User: A lysine on one helix of my target, the lactose-specific IIa component of the PTS system from Lactobacillales, faces aspartates on an antibody Fv. What surrounds it?

Target: MELGISRDQLTTISMNVILHAGNARDLNMSALDMLAKSDKDYDEIKRKMDSARKEINQAHKLQTDMIQLEANDKEVPFSVLFIHAQDTLMTITSEVMMTEKIVTILKNLEE

Starting design: VH: QVQLVQSGAEVKKPGASVKVSCKAFGYTFTKDDIHWVRQAPGQGLEWVGWIDPDKIYTNYAQKFQGRVTMTRDTSISTAYMELSRLRSDDTAVYYCARLNLLLPALDIWGQGTMVTVSS VL: DIQMTQSPSSVSASVGDRVTIACRASESIRLYVNWYQQRPGKAPQLLIYAAKNLQSGVPSRFSGSGSGTDFTLTINSLQPEDFATYYCQQTSSLTSTFGGGTKLEIK

Predicted complex (target, then binder):
Amino acid sequence: MELGISRDQLTTISMNVILHAGNARDLNMSALDMLAKSDKDYDEIKRKMDSARKEINQAHKLQTDMIQLEANDKEVPFSVLFIHAQDTLMTITSEVMMTEKIVTILKNLEE
Amino acid sequence: QVQLVQSGAEVKKPGASVKVSCKAFGYTFTKDDIHWVRQAPGQGLEWVGWIDPDKIYTNYAQKFQGRVTMTRDTSISTAYMELSRLRSDDTAVYYCARLNLLLPALDIWGQGTMVTVSS
Amino acid sequence: DIQMTQSPSSVSASVGDRVTIACRASESIRLYVNWYQQRPGKAPQLLIYAAKNLQSGVPSRFSGSGSGTDFTLTINSLQPEDFATYYCQQTSSLTSTFGGGTKLEIK
Repeated sequence: MELGISRDQLTTISMNVILHAGNARDLNMSALDMLAKSDKDYDEIKRKMDSARKEINQAHKLQTDMIQLEANDKEVPFSVLFIHAQDTLMTITSEVMMTEKIVTILKNLEE
Repeated sequence: QVQLVQSGAEVKKPGASVKVSCKAFGYTFTKDDIHWVRQAPGQGLEWVGWIDPDKIYTNYAQKFQGRVTMTRDTSISTAYMELSRLRSDDTAVYYCARLNLLLPALDIWGQGTMVTVSS
Repeated sequence: DIQMTQSPSSVSASVGDRVTIACRASESIRLYVNWYQQRPGKAPQLLIYAAKNLQSGVPSRFSGSGSGTDFTLTINSLQPEDFATYYCQQTSSLTSTFGGGTKLEIK
């Protein structure tokens, strides 16, 4: 199997995934804090959630590139950091999805 | 060769719109975001926004919200920036640049497009 | 938005001198700072990415350092072609920002 990426490149990619995932989590937590208030600004909440999705998309592009290397029989070295990055991305993706559902539920209840 | 080639200089009146193009060569256009950066005469660099050419996500600097639209045509590997309701202080050189995901940084810049807004 | 404060705004130095340019972020941007060189009448060119990594083709007299909020670009043994304006940029946020620039003039 031909080497598809160096260990240094994989470390850089992992740090970038963690950056975007962390940014998404910060935006999502800020949106949740706003949802907990009685005078919610749903327009600002939507803007934060849209930004969180953009951050997740940036991280997914990097993850997809690595998956495609392995699918094309290129070696991706084992990396605990990369595994951590993927776990972080998937966890935050789930948190954002759940927050979006909470927004929908609360808006419907307030009608 | 990896390069970005921009459309030619534009002269516009206040209130008009301008659309600047940025054609990519030598790499897979959809893999990397295109950023737009402007520079008024004698001034520093000012970030305008970016577009993800694959998913058409955009993000704009707050100063330009509501006036700027970034689009692309993947069949010709070209990104566009349209700025509306032009003012004299929009006079600047407008650059497109590729964000290389692996760095990450703007590693390839277009040659710039001068947009002059005058009455 | 994350503000990038660059200093000095201009510096005058001789060939062979060592020059240091500073950039401070309004909040932690970890390592996500890039440095660009812009010669008069030209588009900017990438010098340093991720605080300290030299872009391919950049002379080794250029170096970057820092993390968190405080970053520096150092030019060792200044050359005549280094006359340019230098910009820092953060890419930690979806909304990127540039420093105000440092104009380097060769005496």

Model: That is target Lys61, which forms salt bridges with heavy Asp33 and Asp52. The heavy loops also reach target Ile13, Asn16 and the helical stretch from Lys54 to Leu62, while the light loops sit around target Leu19 and Glu55. All structures and binding outcomes here are computed predictions, not measurements. Numbering runs sequentially along each chain, and heavy or light marks the binder's residues.

User: Does the heavy Trp50His variant lose predicted affinity?

Model: Yes, affinity is predicted to fall. This CDR-H2 tryptophan only grazes target Lys54 and Gln58, yet histidine leaves no reliable model of the complex. The larger ring may support neighbouring loops, and it stays.

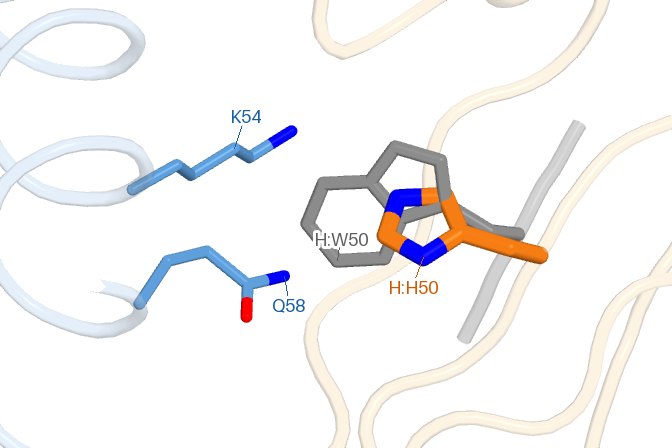
Heavy Trp50His beside target Lys54 and Gln58, with the old side chain gray, the new one orange and target residues blue. Dashes in these pictures mark polar contacts in a single prediction; some don't hold up in repeat predictions, and the text doesn't count them.

User: What is the expected outcome of heavy Tyr57Thr?

Model: Probably diminished binding. The CDR-H2 tyrosine lies against target Lys54 and Asn57, whereas threonine seems too short to keep a lasting contact. Heavy Asp52 also loses its hydrogen bond to target Asn57.

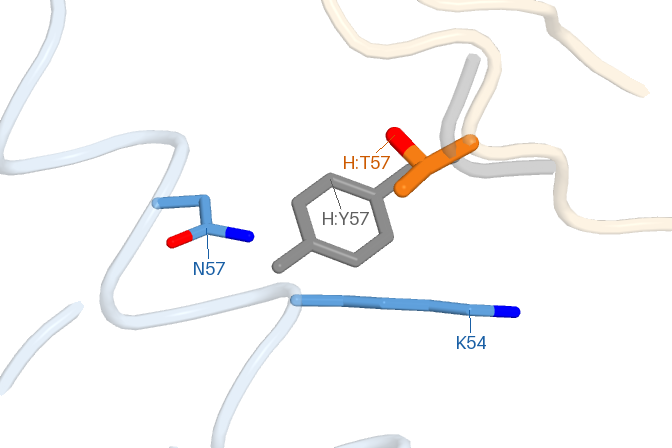
Heavy Tyr57Thr with target Lys54 and Asn57.

User: Do heavy Leu102Asp and Leu103Tyr together weaken or strengthen the modelled grip?

Model: They weaken it greatly in the prediction. In CDR-H3, heavy Leu102 rests on target Ile13 and heavy Leu103 brushes target Thr12, but the variant cannot be placed with confidence. A charge beside isoleucine may be costly, though neither replacement is tested alone.

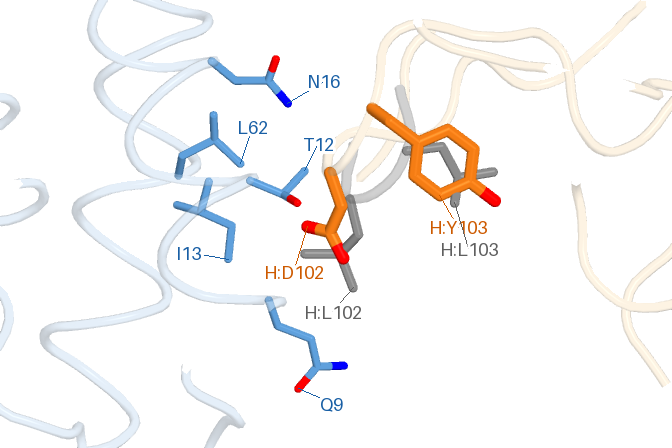
Heavy Leu102Asp and Leu103Tyr with target Gln9, Thr12, Ile13, Asn16 and Leu62.

User: Does light Arg30Leu tend to improve or spoil predicted binding?

Model: It seems to do neither. The CDR-L1 arginine leans on target Leu19 and leucine finds no stable partner, so that contact looks dispensable. The starting design remains the best design so far.

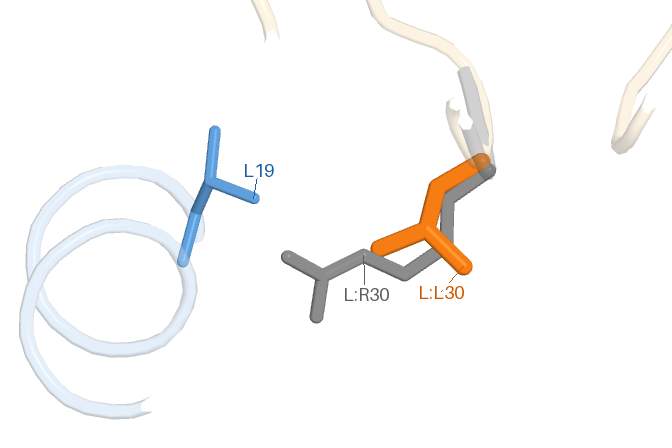
Light Arg30Leu with target Leu19.

User: Does the variant with heavy Lys55Asn and Leu101Lys lose predicted affinity?

Model: No, it is predicted to gain affinity, and both replacements carry forward. In CDR-H2, heavy Lys55 hardly reaches target Asn57, while asparagine hydrogen-bonds to it. In CDR-H3, heavy Lys101 loses leucine's backbone hydrogen bond to target Asn16, but keeps the packing against target Lys61 and Leu62 and adds a salt bridge to target Asp65. Lysine's greasy stem and charged tip seem to suit that patch, though either replacement could supply the gain.

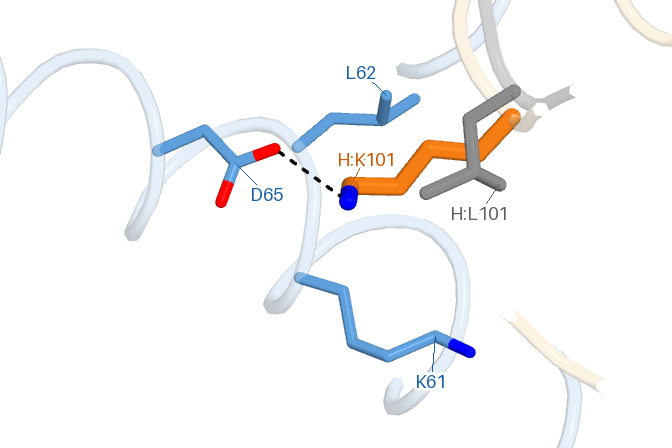
Heavy Leu101Lys with target Lys61, Leu62 and Asp65.

User: What is expected from heavy Lys101Trp with light Tyr32Thr?

Model: Probably much poorer binding than the best design so far. Tryptophan cannot form the salt bridge to target Asp65, and threonine removes a CDR-L1 side chain that here covers target Leu19 and hydrogen-bonds to target Asn16. No dependable arrangement emerges, and the two effects cannot be separated.

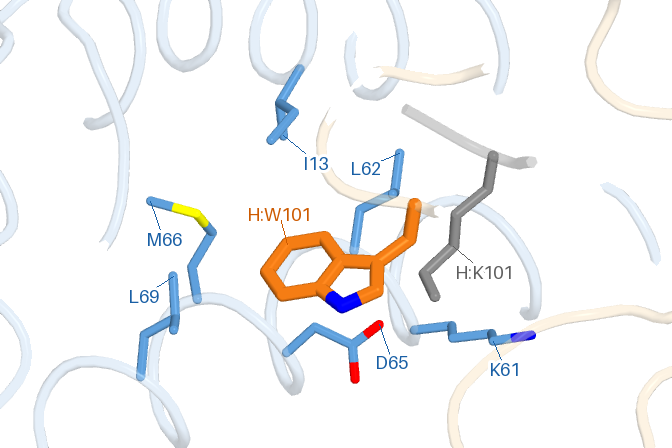
Heavy Lys101Trp with target Ile13, Lys61, Leu62, Asp65, Met66 and Leu69.

User: Does heavy Asp52Glu weaken or strengthen the grip?

Model: It sharply weakens the predicted grip. This CDR-H2 aspartate hydrogen-bonds to target Asn57 and nestles against target Lys61 in a salt bridge. Glutamate keeps the charge, yet the docking becomes uncertain, suggesting little room for its extra carbon.

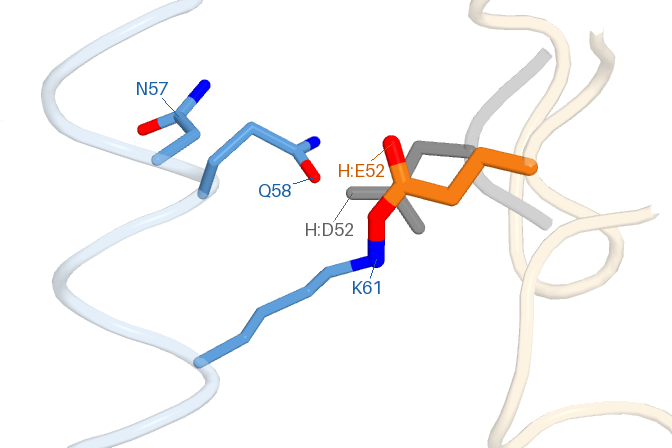
Heavy Asp52Glu with target Asn57, Gln58 and Lys61.

User: Does heavy Asp52Gln improve or spoil binding?

Model: It is predicted to spoil it badly. Glutamine retains the hydrogen bond to target Asn57 but gives up the packing and salt bridge with target Lys61. Heavy Asp54 pairs with that lysine instead, apparently without making up the loss.

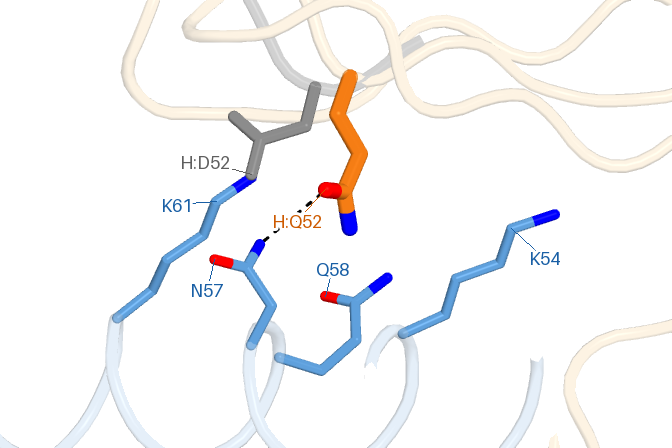
Heavy Asp52Gln with target Lys54, Asn57, Gln58 and Lys61.

User: Does the heavy Asp33Asn variant lose affinity?

Model: No, predicted affinity is preserved. In CDR-H1, asparagine keeps the hydrogen bond to target Gln58 and drops the salt bridge to target Lys61. New backbone hydrogen bonds may compensate, from heavy Thr30 to target Lys61 and from heavy Lys101 to target Asn16. With no clear gain, aspartate stays.

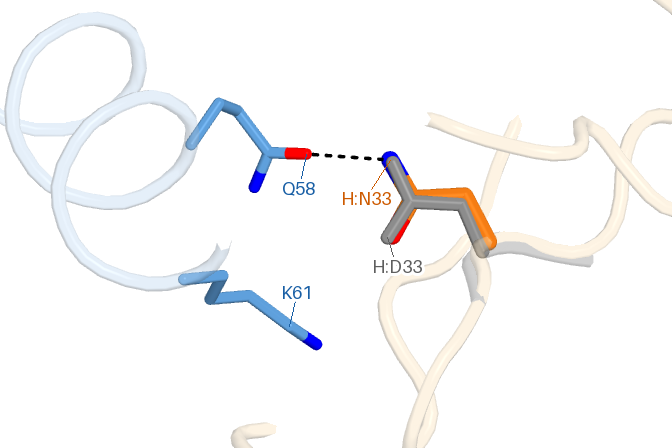
Heavy Asp33Asn with target Gln58 and Lys61.

User: What is the expected outcome of heavy Lys101Thr?

Model: Probably a large drop in binding. Lysine stretches along target Lys61 and Leu62 to pair with Asp65, whereas threonine merely skims target Asn16, Leu62 and Asp65. It seems to lack both the reach and the charge for this spot.

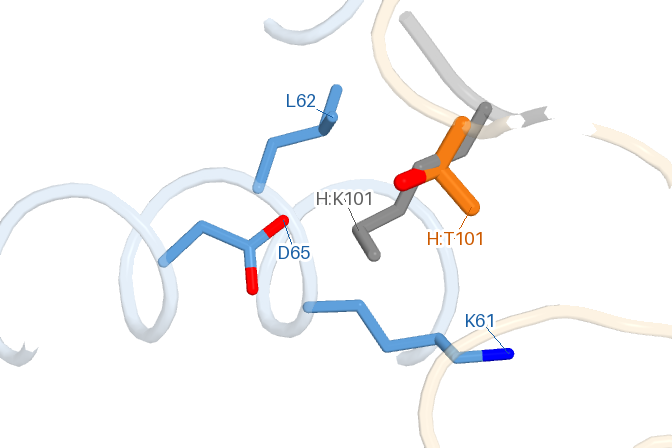
Heavy Lys101Thr with target Lys61, Leu62 and Asp65.

User: Does heavy Leu102Tyr loosen or tighten the grip?

Model: It tightens the modelled grip and joins the best design so far. Tyrosine keeps leucine's contact with target Ile13 and extends over target Leu62 and Asp65. It also hydrogen-bonds to that aspartate and, through its backbone, to target Asn16. A ring with a polar tip plausibly suits a hydrophobic patch edged by an acid.

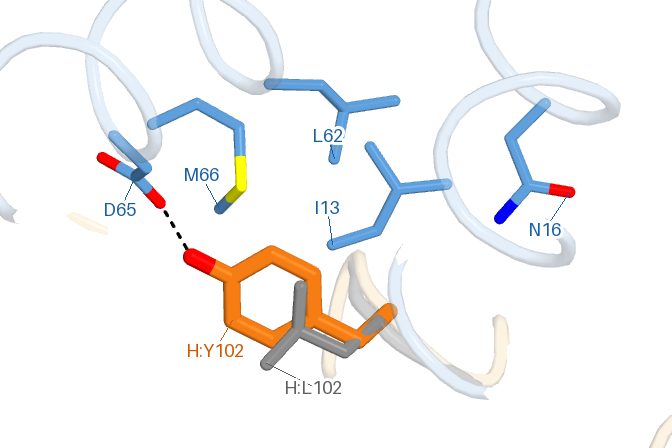
Heavy Leu102Tyr with target Ile13, Asn16, Leu62, Asp65 and Met66.

User: Do heavy Asp52Asn and Tyr102Gly together tend to improve or spoil binding?

Model: They spoil predicted binding severely. Asparagine removes the charge facing target Lys61, and glycine removes the ring covering target Ile13, Leu62 and Asp65. The complex has no trustworthy model, and either loss or both could be responsible.

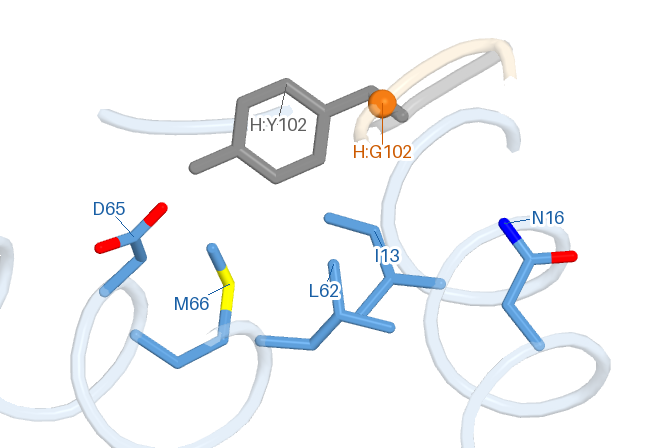
Heavy Tyr102Gly, with the variant laid onto the earlier design's pose, beside target Ile13, Asn16, Leu62, Asp65 and Met66.

User: Does heavy Tyr57Trp cost affinity?

Model: No, computed affinity holds about level. Tryptophan covers target Lys54 and Asn57 as tyrosine does, and reaches target Arg53 without evident benefit. Either aromatic ring seems to provide the surface that threonine lacks, and tyrosine is kept.

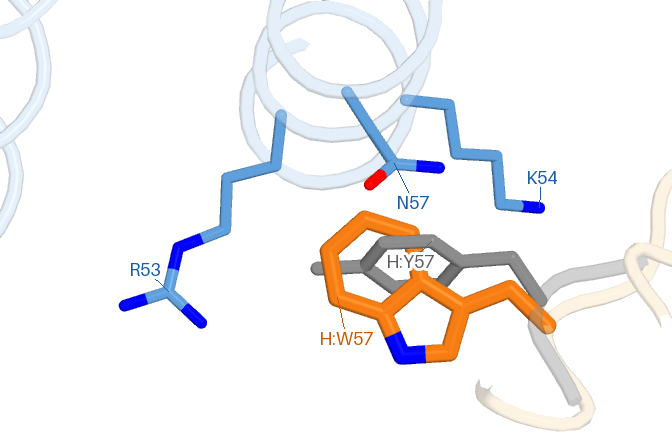
Heavy Tyr57Trp with target Arg53, Lys54 and Asn57.

User: What outcome is expected for light Tyr32Trp?

Model: Probably improved binding, making this the best design so far. Tyrosine touches target Leu19 and hydrogen-bonds to target Asn16. Tryptophan trades that bond for packing across target Thr12, Met15, Asn16 and Leu19, so its broader ring may fit this helix face better.

Nearby, heavy Tyr102 now meets target Met66, and light Leu31 meets target Met15. In exchange, heavy Lys101 comes off target Lys61, and heavy Tyr102 loses its backbone bond to target Asn16.

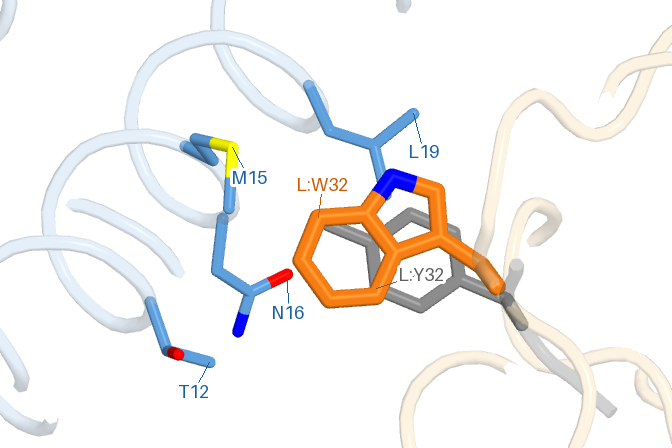
Light Tyr32Trp with target Thr12, Met15, Asn16 and Leu19.

User: Does heavy Asp52Leu weaken or strengthen the grip?

Model: It weakens the predicted grip. Leucine lies against target Lys61 but can neither pair with its charge nor hydrogen-bond to target Asn57. Heavy Tyr102 also leaves target Met66, although heavy Lys101 gains a backbone bond to target Asn16. Packing alone appears a poor substitute for aspartate's polar contacts.

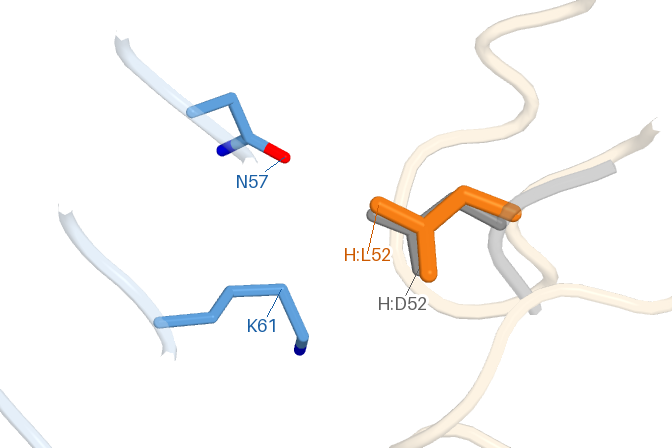
Heavy Asp52Leu with target Asn57 and Lys61.

User: Do heavy Lys101Tyr and light Leu94Tyr improve or spoil binding?

Model: Together they are predicted to spoil it greatly. Heavy Tyr101 contacts target Asn16, Lys61 and Leu62, but offers target Asp65 a hydrogen bond in place of a salt bridge. In CDR-L3, light Tyr94 keeps leucine's contacts with target Ser51 and Glu55 but loses Lys54.

Heavy Asp33 and Asp52 now engage target Lys54, the former losing its bonds to target Gln58 and Lys61, the latter its bond to target Asn57. This rearrangement may outweigh a new backbone bond from heavy Lys31 to target Lys61, but it cannot be pinned on either replacement.

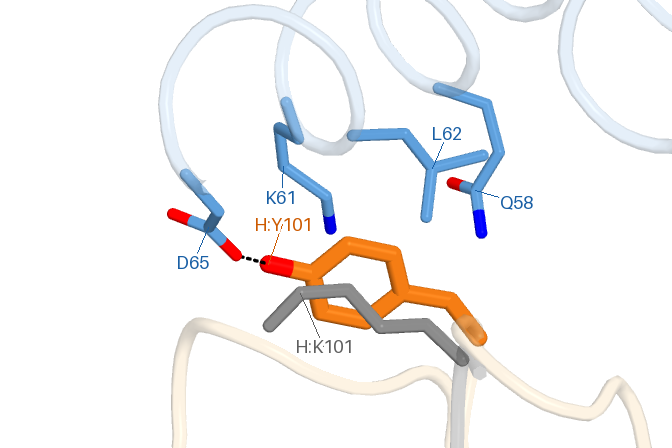
Heavy Lys101Tyr with target Gln58, Lys61, Leu62 and Asp65.

User: Does the variant with heavy Asn59Ser and Tyr102His lose affinity?

Model: No, predicted affinity is about the same, and neither replacement is kept. Heavy Asn59 in CDR-H2 only grazes target Lys54, and serine makes no persistent contact. Heavy His102 gives up target Leu62 and Met66 but retains Ile13 and the hydrogen bond to Asp65, while heavy Lys101 returns to target Lys61. A smaller polar ring may suffice, at least in this pairing.

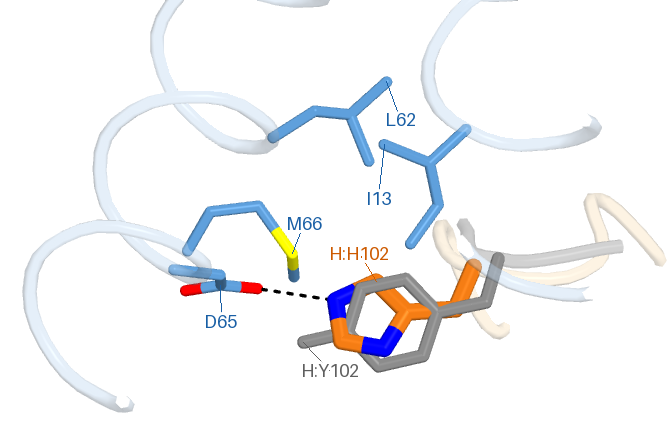
Heavy Tyr102His with target Ile13, Leu62, Asp65 and Met66.

User: What is the expected outcome of light Leu31Ile?

Model: Probably unchanged binding. Both side chains rest against target Met15 from CDR-L1, as suits their similar size and hydrophobicity, and leucine stays.

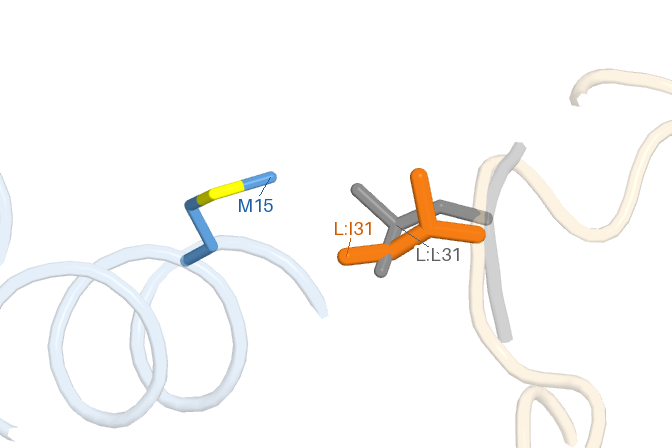
Light Leu31Ile with target Met15.

User: Which design is best overall, and what does this target want?

Model: The best carries heavy Lys55Asn, Leu101Lys and Leu102Tyr with light Tyr32Trp. It is predicted to bind far better than the start, with a confidently modelled interface.

Final design: VH: QVQLVQSGAEVKKPGASVKVSCKAFGYTFTKDDIHWVRQAPGQGLEWVGWIDPDNIYTNYAQKFQGRVTMTRDTSISTAYMELSRLRSDDTAVYYCARLNKYLPALDIWGQGTMVTVSS VL: DIQMTQSPSSVSASVGDRVTIACRASESIRLWVNWYQQRPGKAPQLLIYAAKNLQSGVPSRFSGSGSGTDFTLTINSLQPEDFATYYCQQTSSLTSTFGGGTKLEIK

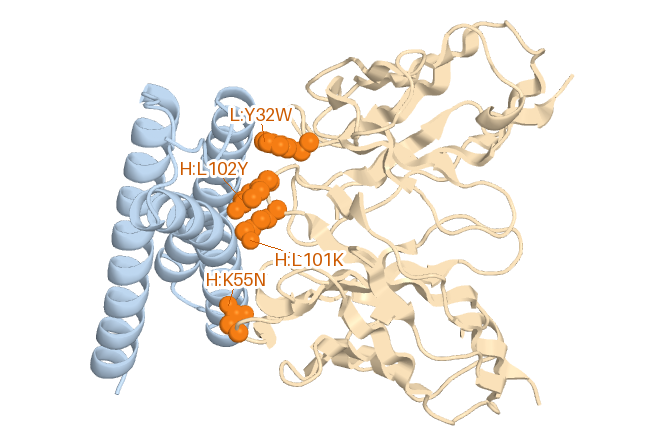
The whole final complex, with the target pale blue, the binder pale orange and side chains that differ from the start as orange spheres.

The predictions favor a short acid at heavy 52, facing target Asn57 and Lys61, and an aromatic ring at heavy 57, against target Lys54 and Asn57. Around target Asp65, they favor a long, positive side chain at heavy 101 and a hydrogen-bonding ring at heavy 102 that also covers target Ile13. At light 32 they prefer a broad tryptophan along the target helix from Thr12 to Leu19. Asparagine at heavy 55 may help, though its effect is never isolated.

Light 30, light 31 and heavy 33 tolerate the replacements tried. The predictions argue against shrinking the rings at heavy 50 and 57, lengthening or neutralising heavy Asp52, and shortening heavy Lys101. Aromatics at heavy 101 and aspartate or glycine at heavy 102 also look risky, although each appears only alongside another replacement.